Client: What surface of the target does this nanobody cover?

Consultant: It covers a patch where strands, helices and loops meet on a DUF1840 domain-containing protein from Gammaproteobacteria. The structures and binding effects discussed here are all computed, not measured.

Client: The target sequence is: MLVTFKTKYYSEITLFGHIATHLLNIMGHSGTVPGAFRPEELPAALQKLMIAVDDKTNMTTDTTIDDDNDDEHDVSLRSRALPVIALLQSAIDANVNVMWE

The starting nanobody is: DVQLVESGGGLVQPGGSLRLSCAASGFTSSILESGWFRQAPGKEREFIGAISSSTGSIYYEVSEKGRFTISRDNSKNTLYLQMNSLRPEDTAVYYCAAEVLVTPTNISIYWGQGTLVTVSS

A model of the two together, with the target as the first chain:
Amino acid sequence: MLVTFKTKYYSEITLFGHIATHLLNIMGHSGTVPGAFRPEELPAALQKLMIAVDDKTNMTTDTTIDDDNDDEHDVSLRSRALPVIALLQSAIDANVNVMWE
Amino acid sequence: DVQLVESGGGLVQPGGSLRLSCAASGFTSSILESGWFRQAPGKEREFIGAISSSTGSIYYEVSEKGRFTISRDNSKNTLYLQMNSLRPEDTAVYYCAAEVLVTPTNISIYWGQGTLVTVSS
């Protein structure tokens, strides 16, 4: 399925459903569709997503084994997380909900 | 922009096999993930599965039960759907779709025109 994240003052972001669910789980949500974050929930969700992106970056400097985790998670996760981070930040700044369906 | 063109659809008998292709062109380095959907007459579009551009990891929707296999030829920027043990209920228009990073902060879905698969005696 496709999942679209929406908020009042930012462009919609549409992702494949399994990707959207993964991001929602990172943000501390069960990933049920449709759903929403209230404005007061957004700072915690944003922080969790930012930490996950930063942790992946930090872990890539550990040279224990070459890569079964690094390639899959770091590039793909970061590329999708940045647009969602921007959407969440816009919603926080405007004090509005974020929803997905 | 990214352009997707499906091919390989046609008429096939029950129990038969068919391989669909999706050729991608344009800014293909911006594709994060690509996959297959289908839409039977009078039904909602159904997700089949997708493959990650960066890792090659493949996700399948549970209902397919191993009859369908997704693969990709990176040298040709071509996505494939191998369909085996075809049934009349597999009759649908099959669509290729790509999850594209349009800007550093914007993602959009691009669609092909679709290719018709008919499974009938």

Consultant: Numbering runs sequentially along each chain, with no antibody scheme. Replacements are always in the binder, and each step is compared with the parent, the best design so far.

Client: What does T28I+E33D do?

Consultant: In CDR1, T28 has no lasting target contact, while E33 touches target F16 and I19, hydrogen-bonds to H18 and forms a salt bridge with R80. Predicted binding is about unchanged, so the parent stays. I28 makes no stable contact either, and the shorter D33 keeps only F16 and the salt bridge, which may be the contacts that matter most here.

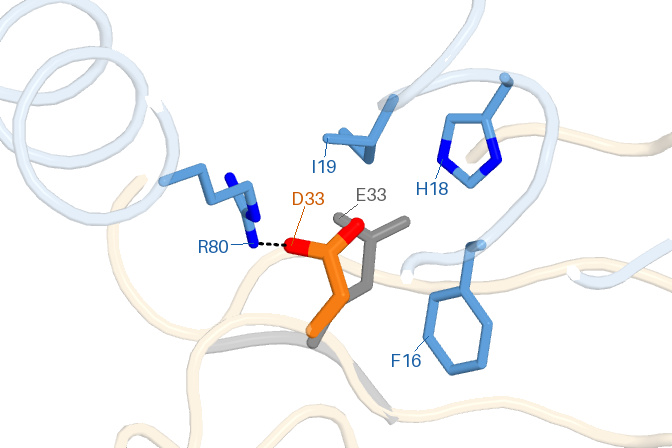
E33D is shown with target F16, H18, I19 and R80, with the old side chain gray, the new one orange and target residues blue. In every panel, a dashed line is a polar contact in that particular model; the text goes by what most predictions agree on, which may be fewer bonds.

Client: And A50I, in CDR2?

Consultant: A50 rests against target F16. The replacement is predicted to diminish binding and is dropped. The variant has no reliable modelled pose, but a bulky branched chain plausibly does not fit where a methyl group does.

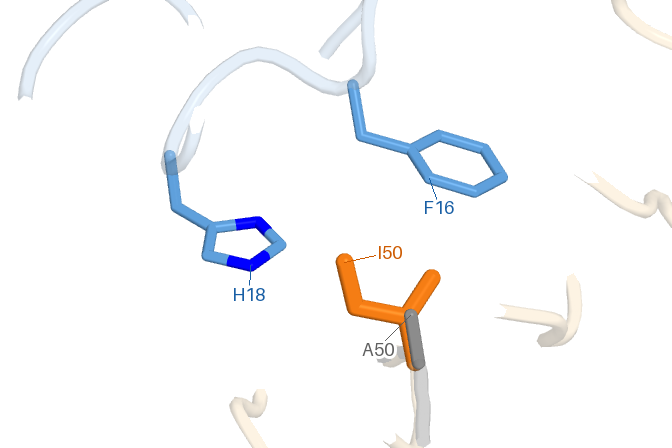
A50I is shown with target F16 and H18.

Client: What about T105R, in CDR3?

Consultant: T105 hydrogen-bonds to target Y10 through both backbone and side chain, and touches A86. Predicted binding is improved, and this becomes the parent. R105 keeps the backbone bond and the A86 contact, while binder I107 gains a backbone-to-backbone hydrogen bond with target T14. Better seating of the loop along the target strand may outweigh the lost side-chain bond.

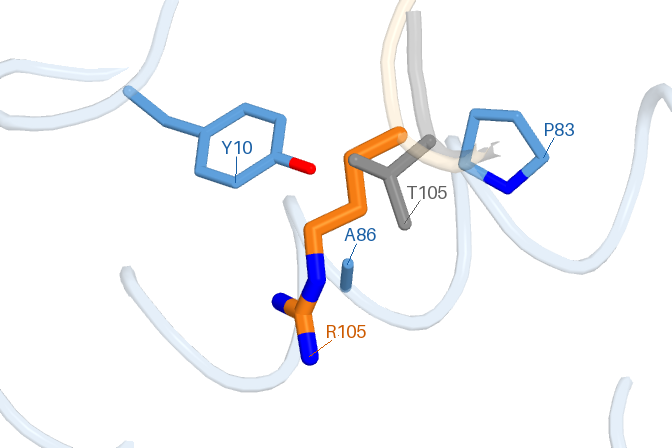
T105R is shown with target Y10, P83 and A86.

Client: How does S54M fare?

Consultant: S54, in CDR2, only grazes target S76. The calculation shows no real preference, so serine stays. Methionine reaches target V75, but this hydrophobic contact at the rim apparently adds little.

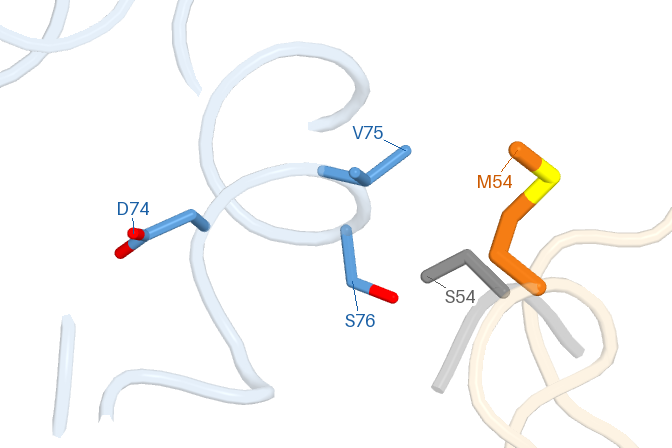
S54M is shown with target D74, V75 and S76.

Client: And A97V?

Consultant: A97, at the base of CDR3, lies against target F16. Predicted binding is essentially unchanged, and the parent stands. Valine still meets F16, though binder E33 loses target I19 and binder I107 loses its backbone bond to T14. The extra bulk seems tolerated without being useful.

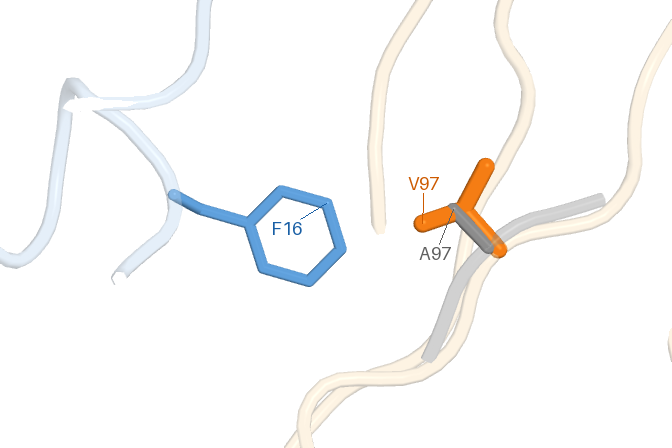
A97V is shown with target F16.

Client: What happens with L32F+I109V?

Consultant: L32 in CDR1 contacts target S79 and R80, and I109 in CDR3 contacts target L2 and T14. The pair is expected to enhance affinity, and both are carried forward. Each new residue keeps the same partners. The ring may cover the helix better, or valine may sit more easily on the strands, but this step cannot separate the two.

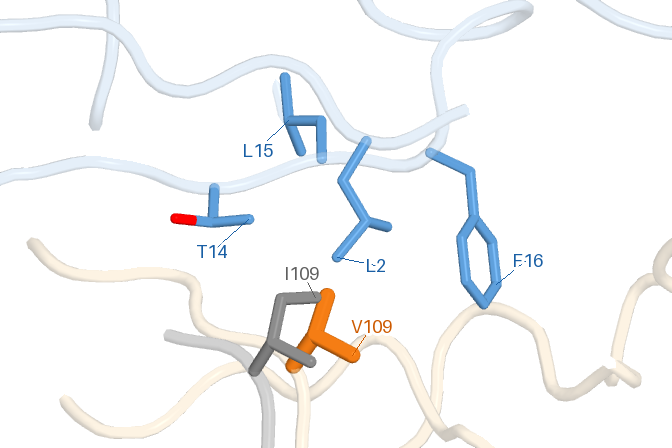
I109V is shown with target L2, T14, L15 and F16.

Client: What about aspartate at 54, S54D?

Consultant: In this parent, S54 brushes target E72 and S76. The variant is about as likely to bind, by the model, and is not kept. D54 hydrogen-bonds to S76, and binder E99 adds packing against target R80. The new bond may merely repay the cost of taking water away from a carboxylate.

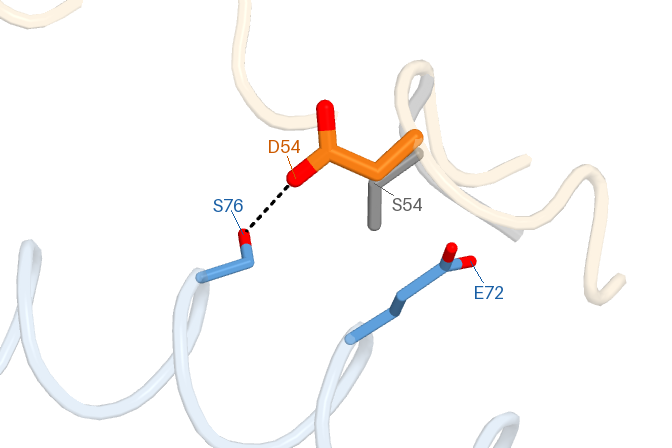
S54D is shown with target E72 and S76.

Client: And T103N?

Consultant: T103 is in CDR3 and has no persistent contact with the target. The replacement is predicted to boost binding and joins the parent. N103 has no such contact either, so the contacts do not explain the gain.

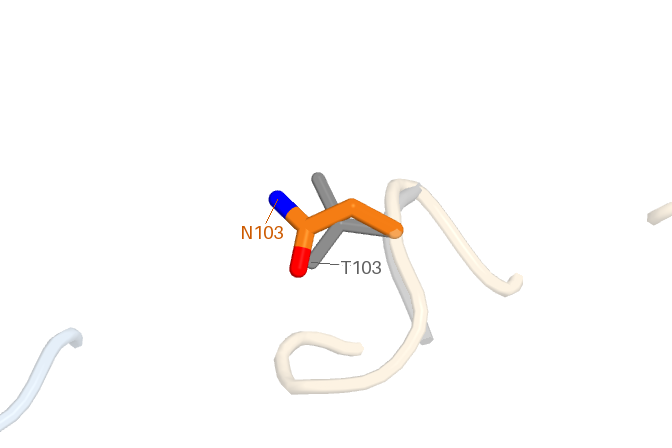
T103N is shown, with no target residue close enough to be drawn.

Client: What does going back with R105T do?

Consultant: R105 now lies against target Y10 as well as bonding to it through the backbone. Predicted binding is reduced, so arginine stays. Threonine keeps the backbone bond but loses the packing, suggesting that the long arginine chain is useful against the tyrosine.

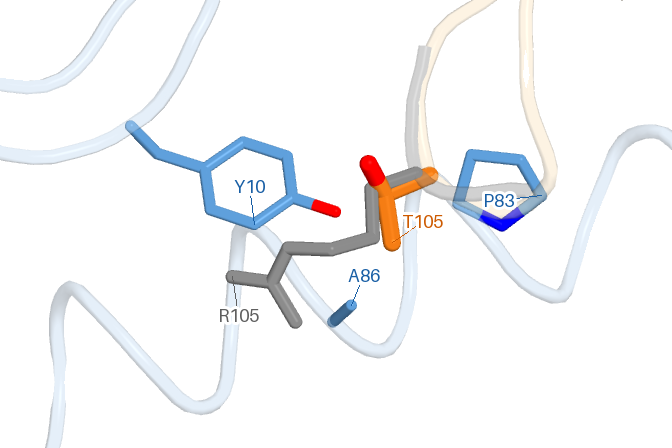
R105T is shown with target Y10, P83 and A86.

Client: And the opposite charge, R105D?

Consultant: Starting from the same two contacts with target Y10, this step is disfavored by the calculation and is dropped. Again only the backbone bond survives. Since neutral threonine also falls short, lost reach may explain the result without any appeal to charge.

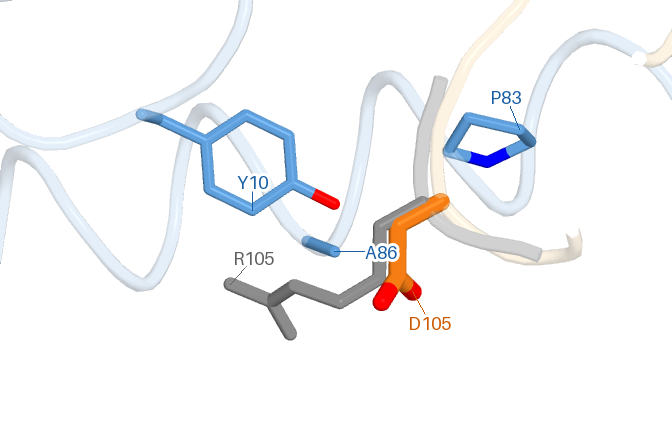
R105D is shown with target Y10, P83 and A86.

Client: How about E99R?

Consultant: E99, in CDR3, nestles against target L15, F16 and R80, hydrogen-bonds to the F16 backbone and forms a salt bridge with R80. The variant is far less likely to bind, by the model, so glutamate stays. No dependable pose emerges. Arginine would probably put a larger, positive group beside R80, and it cannot accept a hydrogen bond as a carboxylate does.

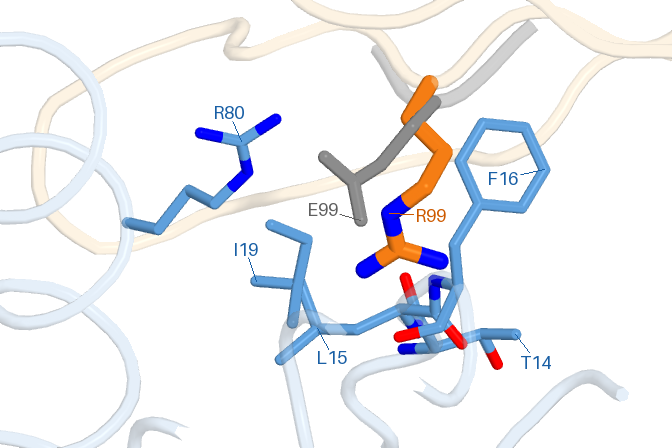
E99R, laid onto the parent's pose, is shown with target T14, L15, F16, I19 and R80.

Client: What does F32I do?

Consultant: F32 lies over target S79 and R80. The replacement is expected to reduce affinity and is not kept. Isoleucine holds R80 but trades S79 for S76, while binder E33 loses target I19 and framework F47 loses target M1. A flat ring seems to suit this helix better than a beta-branched chain, though that does not establish how it compares with leucine.

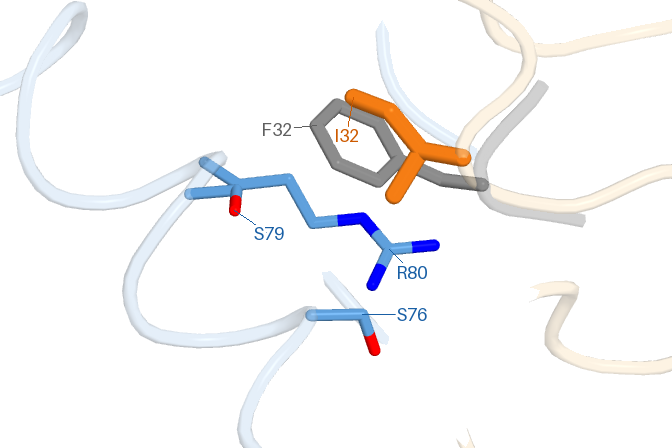
F32I is shown with target S76, S79 and R80.

Client: And an uncharged residue at 99, E99M?

Consultant: E99 has its packing against target L15, F16 and R80, its bond to the F16 backbone and its salt bridge. Predicted binding is greatly reduced, and the parent stands. Methionine touches L15, F16 and I19 but makes neither polar interaction. Binder L101 and R105 gain contacts with target P83 and A86, respectively, while binder F32 loses S79, V109 loses L2 and I107 loses its bond to T14. Together with E99R, this suggests that the site needs the carboxylate, and that hydrophobic filling is no substitute.

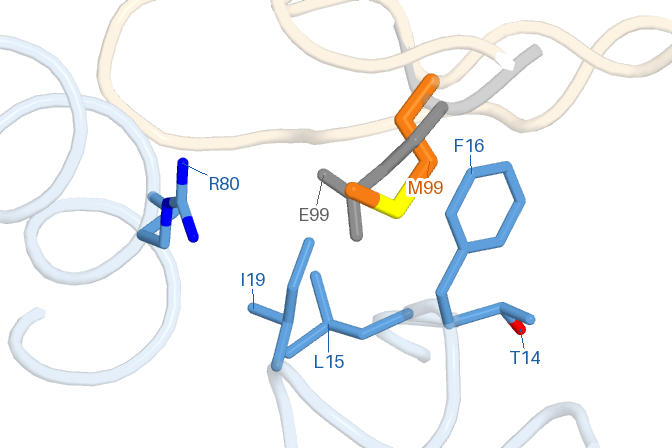
E99M is shown with target T14, L15, F16, I19 and R80.

Client: What about I107L?

Consultant: I107, in CDR3, sits among target L15, R80 and P83, with its backbone bonded to that of T14. The replacement is predicted to diminish binding sharply and is dropped. Leucine keeps all those partners, although binder E33 loses target I19 and binder A97 loses target F16. These changes hardly explain so large an effect, and the exact branching of isoleucine may matter to the fit.

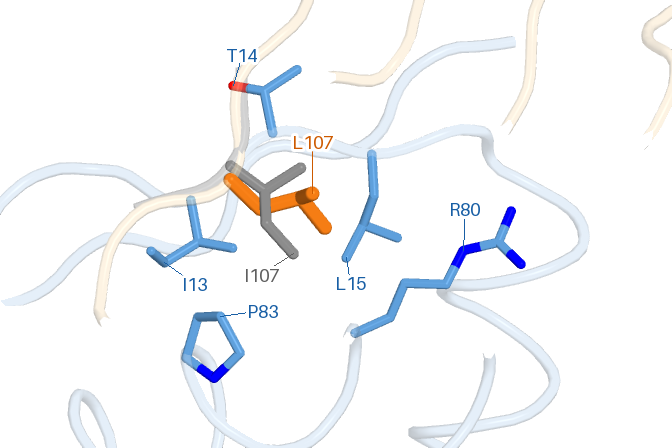
I107L is shown with target I13, T14, L15, R80 and P83.

Client: And I107Y?

Consultant: This replaces the same isoleucine between target L15, R80 and P83. It is strongly disfavored by the calculation, so I107 stays. The binder cannot be placed with confidence. A phenol ring is probably too large for a site that discriminates even against leucine.

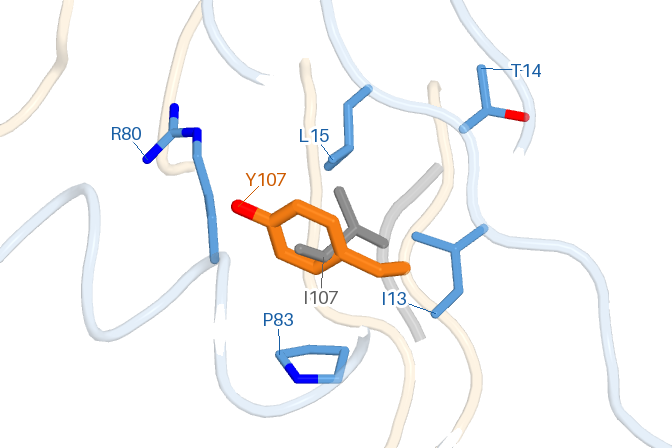
I107Y is shown with target I13, T14, L15, R80 and P83.

Client: How does R105L+V109N fare?

Consultant: R105 has its packing and backbone bond with target Y10, and V109 touches target L2 and T14. The pair is expected to reduce affinity greatly, and neither is kept. There is no trustworthy pose to inspect. A polar amide may be unwelcome beside L2, and leucine may not match arginine against Y10, but the loss cannot be assigned to either alone.

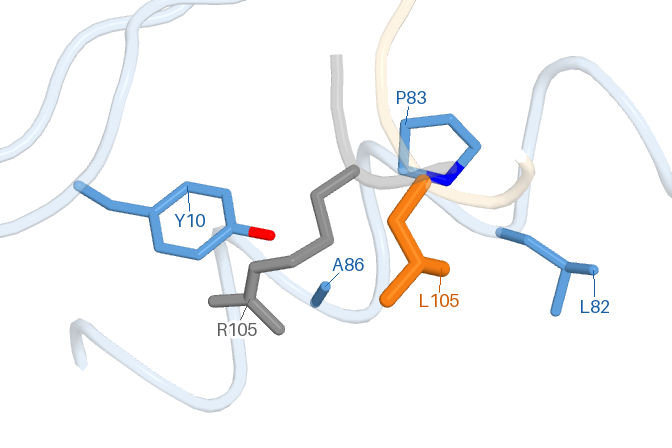
R105L is shown with target Y10, L82, P83 and A86.

Client: And S108N?

Consultant: S108, in CDR3, makes only glancing contact with target T14. Predicted binding is about unchanged, so serine stays. Asparagine also just skims T14, while binder V109 gains target F16 and binder E33 loses target I19. The side chain at 108 seems to contribute little.

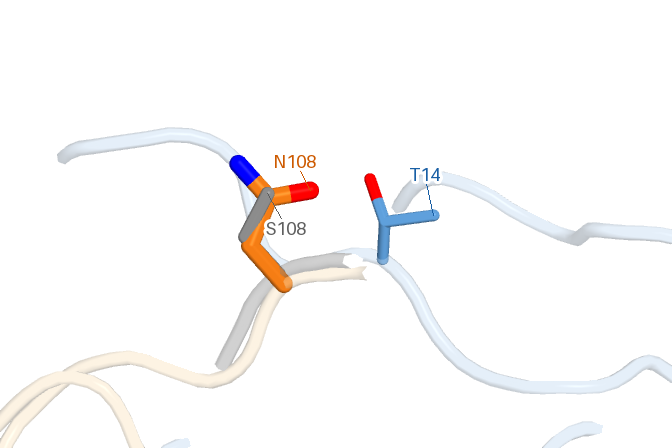
S108N is shown with target T14.

Client: Which design comes out best overall?

Consultant: The one carrying L32F+T103N+T105R+I109V. It is far more likely to bind than the start, by the model, and its predicted interface is moderately confident. Its sequence is: DVQLVESGGGLVQPGGSLRLSCAASGFTSSIFESGWFRQAPGKEREFIGAISSSTGSIYYEVSEKGRFTISRDNSKNTLYLQMNSLRPEDTAVYYCAAEVLVNPRNISVYWGQGTLVTVSS

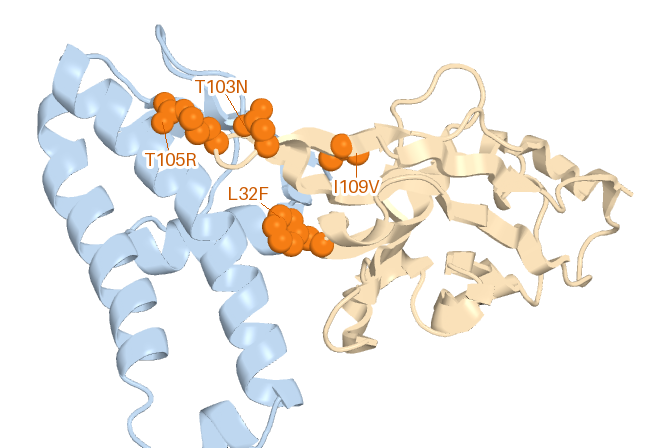
The whole final complex is shown with the target pale blue, the binder pale orange and the side chains that differ from the start as orange spheres.

Client: So what does this target want from a binder?

Consultant: The predictions favor a CDR3 that fits closely between the target strand at T14 to F16 and the helix bearing R80 and P83. Binder positions 99 and 107 look the most demanding. They call for glutamate at 99, to engage R80 and the F16 backbone, and isoleucine at 107, to fit among L15, R80 and P83.

Around that core, the predictions favor arginine at 105 against target Y10, phenylalanine over isoleucine at 32, and a small residue at 50 beside target F16. The favored design also has an acid at 33 paired with target R80, a hydrophobic valine at 109 by target L2, and asparagine at 103, whose benefit is unexplained. Framework F37, F47 and W111 together cover target M1, L2, F16 and H18, and CDR2 Y59 also meets H18, though no step tests them.

The calculations argue against a positive or hydrophobic residue at 99, reshaping or enlarging 107, bulk at 50, short polar residues at 105, and leucine at 105 combined with asparagine at 109. The replacements at 54, 97 and 108 make little predicted difference, even when they add a contact.